The target is a GGDEF domain-containing protein from Hyphomicrobiales.

Target sequence: MRFQAVTDPLTGLFNRWKFDDSLVGEMARSARYGTPLSLVLYDVDHFKQVNDIHGHQAGDDVLVQLSQVVSDGIRKSDLLARWGGEEFVILTPGSSGPKTYQAALKLSQSIAQATFADVGRVTCSFGVAEHVEGDTAESLMARADGALYLAKINGRNRVEIATLPNAGRATSVA

Starting minibinder sequence: QLSPEESRRNAEEAKRAAKAKLRERGIRVGGPLSPADRAALVEAFFEELRGDRRFIRQLETAEEFERFLRED

Modelled complex:
Amino acid sequence: MRFQAVTDPLTGLFNRWKFDDSLVGEMARSARYGTPLSLVLYDVDHFKQVNDIHGHQAGDDVLVQLSQVVSDGIRKSDLLARWGGEEFVILTPGSSGPKTYQAALKLSQSIAQATFADVGRVTCSFGVAEHVEGDTAESLMARADGALYLAKINGRNRVEIATLPNAGRATSVA
Amino acid sequence: QLSPEESRRNAEEAKRAAKAKLRERGIRVGGPLSPADRAALVEAFFEELRGDRRFIRQLETAEEFERFLRED
């Protein structure tokens, strides 16, 4: 029998493996039932600076406290995972891009208003993408990734949402 | 598996492909971009990059990343 860890030992969140597995399942459910599915990718603004100024223990404490703030602000049906060092992902089954964007705005505000011990204020940048028919996990993640980087170049501490990729759909006339 | 040099080449190729895609849409990519066109360029770039973020992670500031995208 093979053991597969599903949680990140620092934060207690699900790890990347659990997220990847869950994403496949939720995309299949969305396709089967026609229900919306969205994804949020976010990371800690200036995290290297936090570590450089306050030390790595303070950086770890930020990640732990951040994880608690976000966990408290999402639905039980949402999945929150640590994607990488300071990068996190939220899967929002049953939620459209606009609804997930609004949820991410509330998370952004909660994080910005929290006081992180020994560090003070911390912010995050967020990228939101809505799953569309024909997506792979890679294409959905790529749209969220692009939105995240757009948030960074537009000044950080903000949420961006990716445009939907279906250019062939009917367009409104101005 | 990819060397640093390969990751940089992948990012440069993704940039060229993204710019070509925008030009096909009639967007001029050789000068300053509107906020909407910049967003479209970033979106197309990540679509073409296909998850190989290693090179762009080495760009420490948003200004460095934006400069990378704009320059040939």

All structures and effects described here came from a structural model, and remain plausible but untested predictions.

The first round made the binder mutation A62K in helix 4, where alanine lay against the target's K152 and I153. Predicted affinity fell sharply relative to the starting design, which served as the reference. The model could no longer place the binder reliably. A long, positive side chain may have fitted poorly in a tight spot beside the target's own lysine.

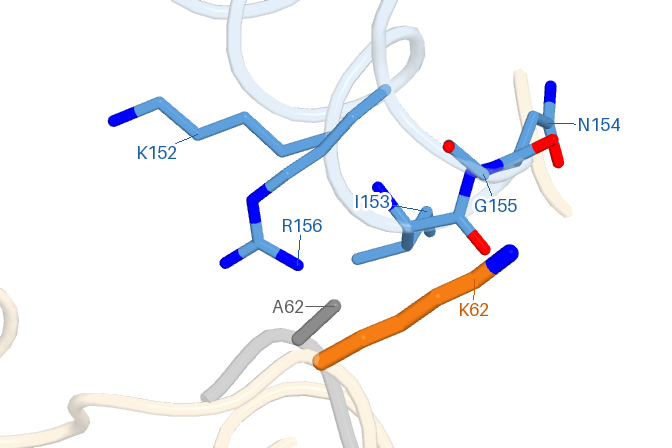
A62K, overlaid on the reference pose near target K152 and I153, with the old side chain gray, the new one orange and target residues blue. In every panel, a dashed line is a polar contact in that particular model; a bond that most other predictions lack is treated as absent in the text.

Round 2 paired A62K with A40L, in helix 2, where the alanine had no lasting contact with the target. The pair scored far below the reference, again with no dependable binding pose. Since A62K had done the same alone, little could be learned about the leucine.

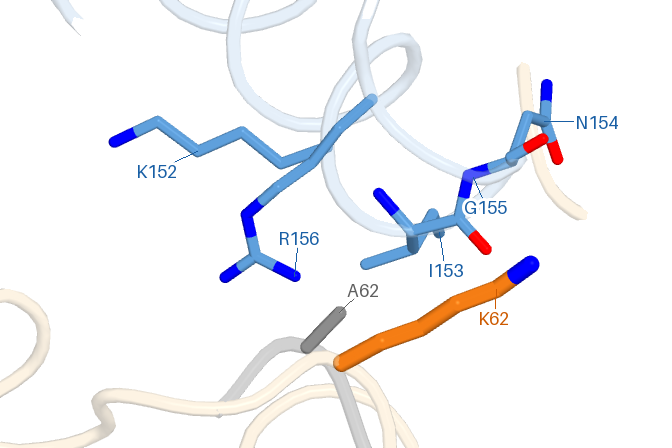
A62K, overlaid on the reference pose beside target K152, I153 and R156.

Round 3 combined A62K with E43Q, replacing a helix 2 glutamate that hydrogen-bonded to target T163. The modelled interaction got much weaker, and the binder's position was uncertain. Any effect of the glutamine was probably masked by K62.

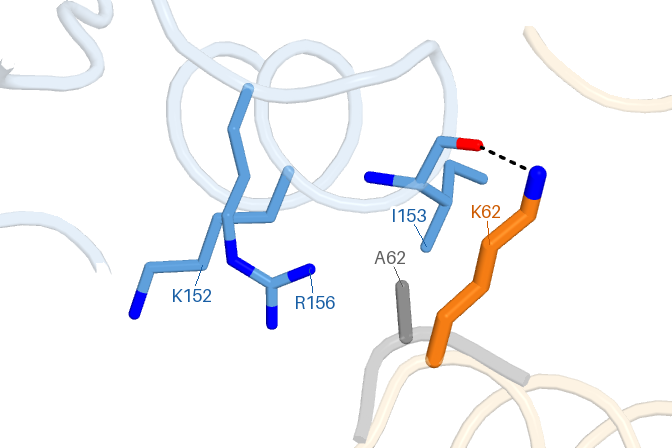
A62K with target K152, I153 and R156.

In round 4, E43Q was joined by R38L, also in helix 2. Binder R38 had rested on target I153 and hydrogen-bonded to N154. Predicted affinity rose, and this double mutant became the reference. Both hydrogen bonds were gone: L38 only grazed I153, while Q43 settled against target R143. Leucine plausibly suited the nonpolar patch around target L150 and I153, and glutamine could lie along an arginine, but neither mutation could be credited separately.

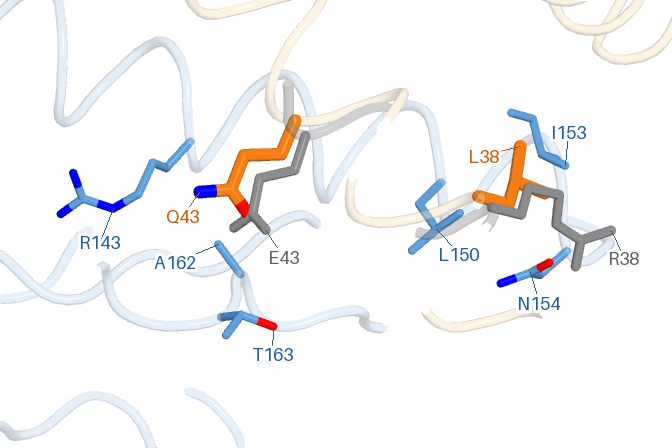
E43Q and R38L with target R143, L150, I153, N154 and T163.

Round 5 tested Q43A and R50G. Binder Q43 had leaned on target R143, and R50, in the loop after helix 2, on target E138. Together they were predicted to diminish binding greatly. Neither new residue kept a stable contact, so the loss may have come from removing either side chain, or from glycine loosening the loop.

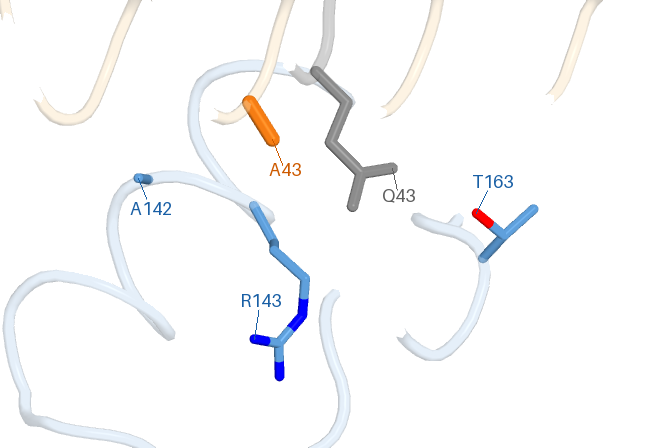
Q43A with target A142, R143 and T163.

Round 6 introduced E47W at a helix 2 position that only brushed target A142. This variant scored below the reference, even though the tryptophan made contact with target S139 and R143. The contacts did not explain the decline, although a bulky ring may have been a poor substitute for an acid near that arginine.

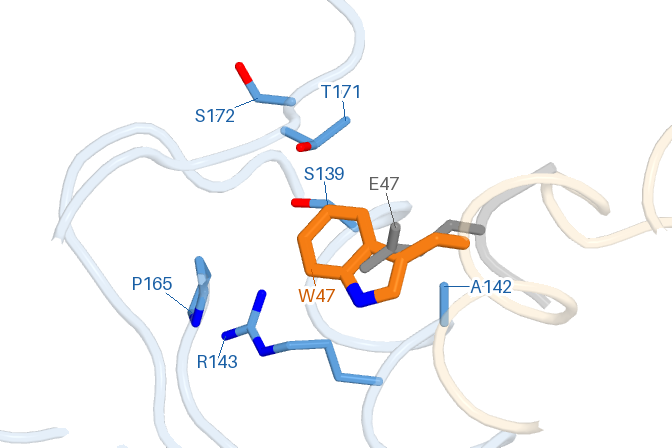
E47W with target S139, A142 and R143.

Round 7 brought V42G and R50Q. The binder's valine, in helix 2, had sat over target G146, while R50 touched target E138. Predicted affinity decreased steeply, and no convincing pose emerged. A target glycine leaves room that a valine can fill, so V42G may have opened a gap as well as destabilizing the helix. The loss of R50 could also have contributed.

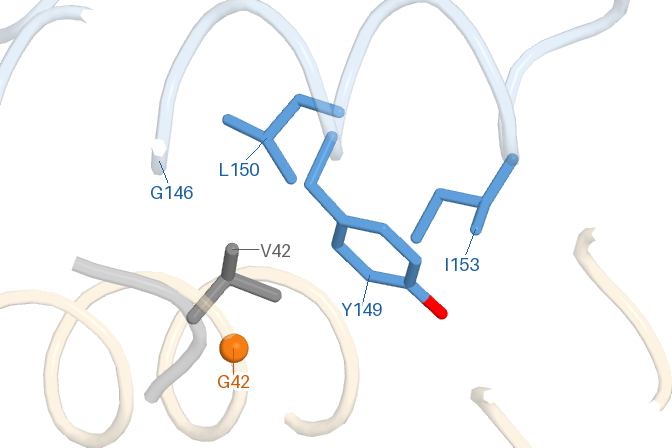
V42G with target G146, Y149, L150 and I153.

Round 8 made the single mutation R53K in helix 3. The arginine had formed salt bridges with target E87 and D145 and also lay against D145. The exchange was predicted to boost binding, and it was carried into the reference. Lysine kept all of those contacts, so they offered no clear reason for the gain. Its more compact charged tip may have fitted better between the two acids.

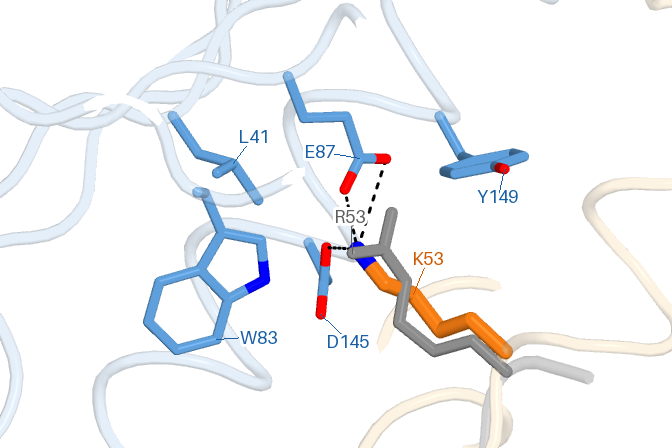
R53K with target E87 and D145, and nearby L41, W83 and Y149.

Round 9 applied A62K to this updated reference, in which the alanine touched target K152. Predicted affinity fell a long way. This time a pose was found, with K62 resting on target I153 and hydrogen-bonding to its backbone. Binder V42 and E47 picked up contacts with target L150 and A142, respectively, while binder E60 lost target K48. These contacts did not account for the drop, but every design containing K62 had fared badly, suggesting that the site preferred a small, uncharged residue.

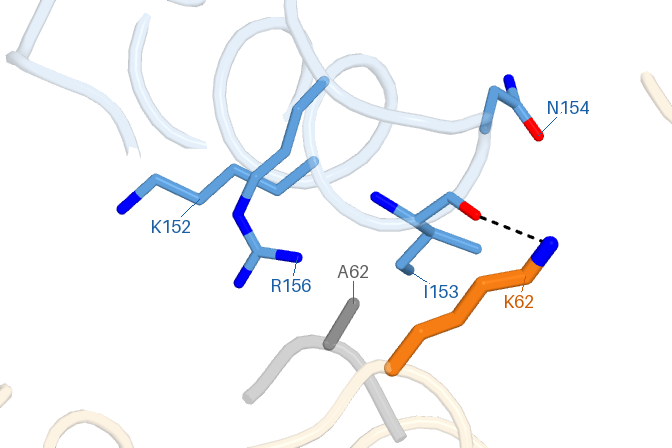
A62K with target K152, I153, N154 and R156.

In round 10, R57E reversed the charge of a helix 3 residue that formed a salt bridge with target E87. The modelled interaction got weaker. The new glutamate sat close to E87, so an attraction had most likely turned into a repulsion.

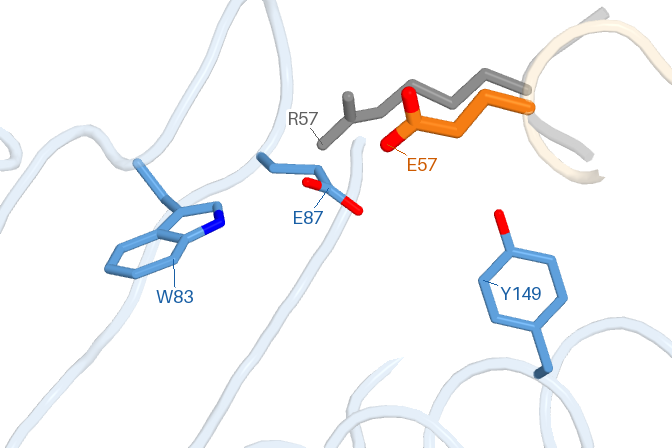
R57E with target W83, E87 and Y149.

Round 11 combined F46T with R50F. Binder F46, in helix 2, had covered target D145, G146 and Y149, and R50 had both lain against target E138 and formed a salt bridge with it. The variant scored far below the reference and had no trustworthy pose. Threonine was probably too small to replace the ring across the target helix, and phenylalanine could not form a salt bridge, but their separate costs were unknown.

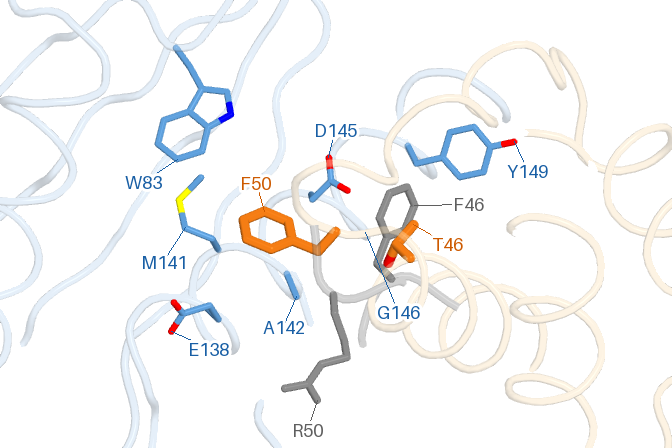
F46T and R50F with target E138, A142, D145, G146 and Y149.

Round 12 tried L38A with R50Q, altering the binder's light touch on target I153 and its salt bridge with target E138. Predicted affinity decreased greatly. Neither replacement held on to the target, and binder A39 and E60 also lost their contacts with target L150 and K48. Every mutation of R50 had accompanied a large predicted loss, hinting that the arginine mattered, though it was never changed alone.

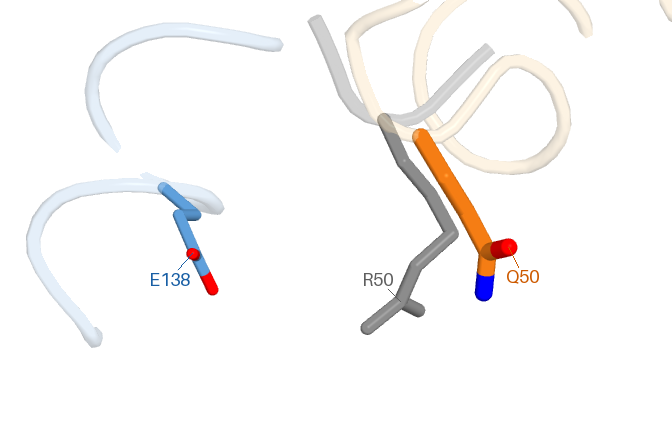
R50Q with target E138.

Round 13 made A39S and K53P. Binder A39, in helix 2, had nestled against target L150, while K53 bridged target E87 and D145. These mutations were predicted to diminish binding severely. S39 only skimmed L150, P53 only skimmed D145, and both salt bridges vanished. Binder R50 and E60 also came away from target E138 and K48. Proline removed a positive charge and may have distorted helix 3, though the polar serine next to a leucine could have shared the blame.

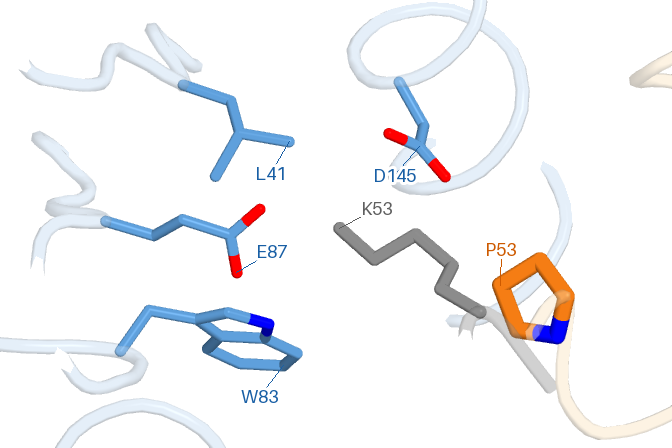
K53P with target L41, W83, E87 and D145.

Round 14 paired R57K with F65Y. Binder R57 had formed a salt bridge with target E87, and F65, in helix 4, had lain against target Y149 and I153. Predicted affinity increased, and both mutations entered the reference. K57 preserved the salt bridge, while Y65 rested on Y149 and K152 and made a backbone hydrogen bond with Y149. Binder V42 extended its contacts to target Y149 and L150, and binder E60 traded its contact with target K48 for a backbone hydrogen bond with target R156. Binder A39 lost L150. Tyrosine's ability to hydrogen-bond while keeping an aromatic ring may have helped, but its effect was not separated from the lysine's.

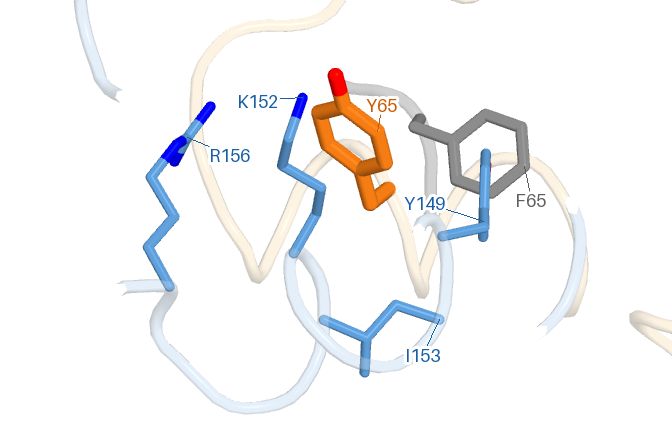
F65Y with target Y149, K152, I153 and R156.

Round 15 tested R25M in helix 1, at a position with no persistent target contact. The modelled interaction got far weaker, and the binder lacked a reliable pose. No interface contact explained this, although the arginine may have supported the binder's own fold.

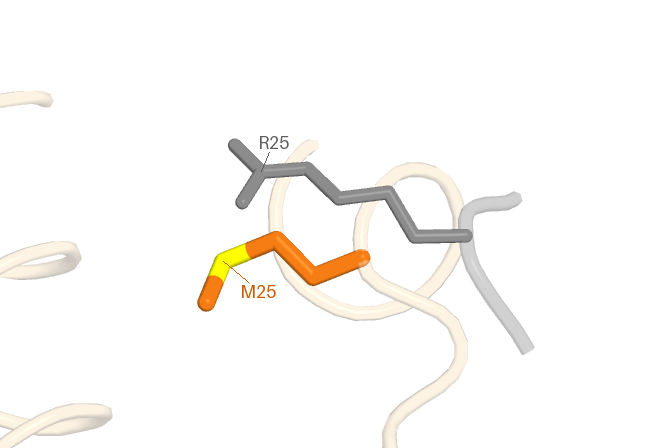
R25M, with no target residue near enough to be shown.

The best design overall was the round 14 reference, carrying R38L, E43Q, R53K, R57K and F65Y. It scored far above the starting design, and its interface was predicted with confidence.

Final sequence: QLSPEESRRNAEEAKRAAKAKLRERGIRVGGPLSPADLAALVQAFFEELRGDKRFIKQLETAEEYERFLRED

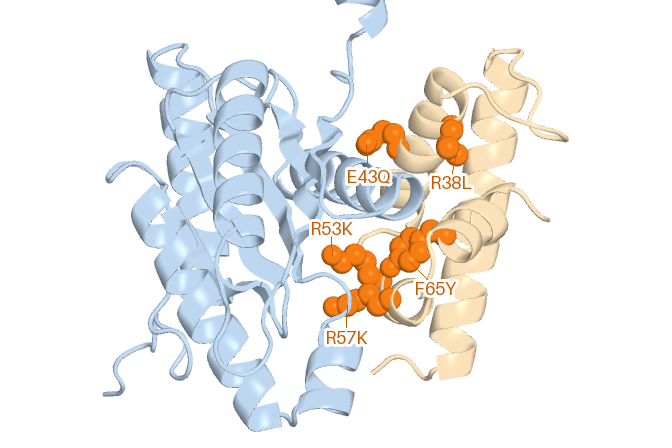
The final complex, with the target pale blue, the binder pale orange and the side chains that differ from the start as orange spheres.

Against this target, the predictions favored nonpolar coverage of the helical surface running from A142 to I153. Binder F46 supplied a large ring across target A142, D145, G146 and Y149, with V42 over G146, Y149 and L150, and L38 against L150 and I153. Target Y149 was central, also meeting binder I56, L69 and Y65, whose side chain offered both a ring and a hydroxyl. Around this core, binder Q43 lay along target R143, binder A62 and E66 touched target I153, and binder E60 hydrogen-bonded with target R156.

The predictions also favored positive charge facing the target's acidic E87 and D145. Lysine scored above arginine at binder position 53, and either residue maintained the salt bridge at 57.

The clearest things to avoid, judging by single mutations, were lysine at binder position 62, glutamate at 57, tryptophan at 47 and methionine at 25. Paired mutations argued more tentatively against shrinking the binder's side chains at 38, 42, 43 or 46, placing proline at 53, or replacing R50, even though that arginine was not among the final design's steady contacts.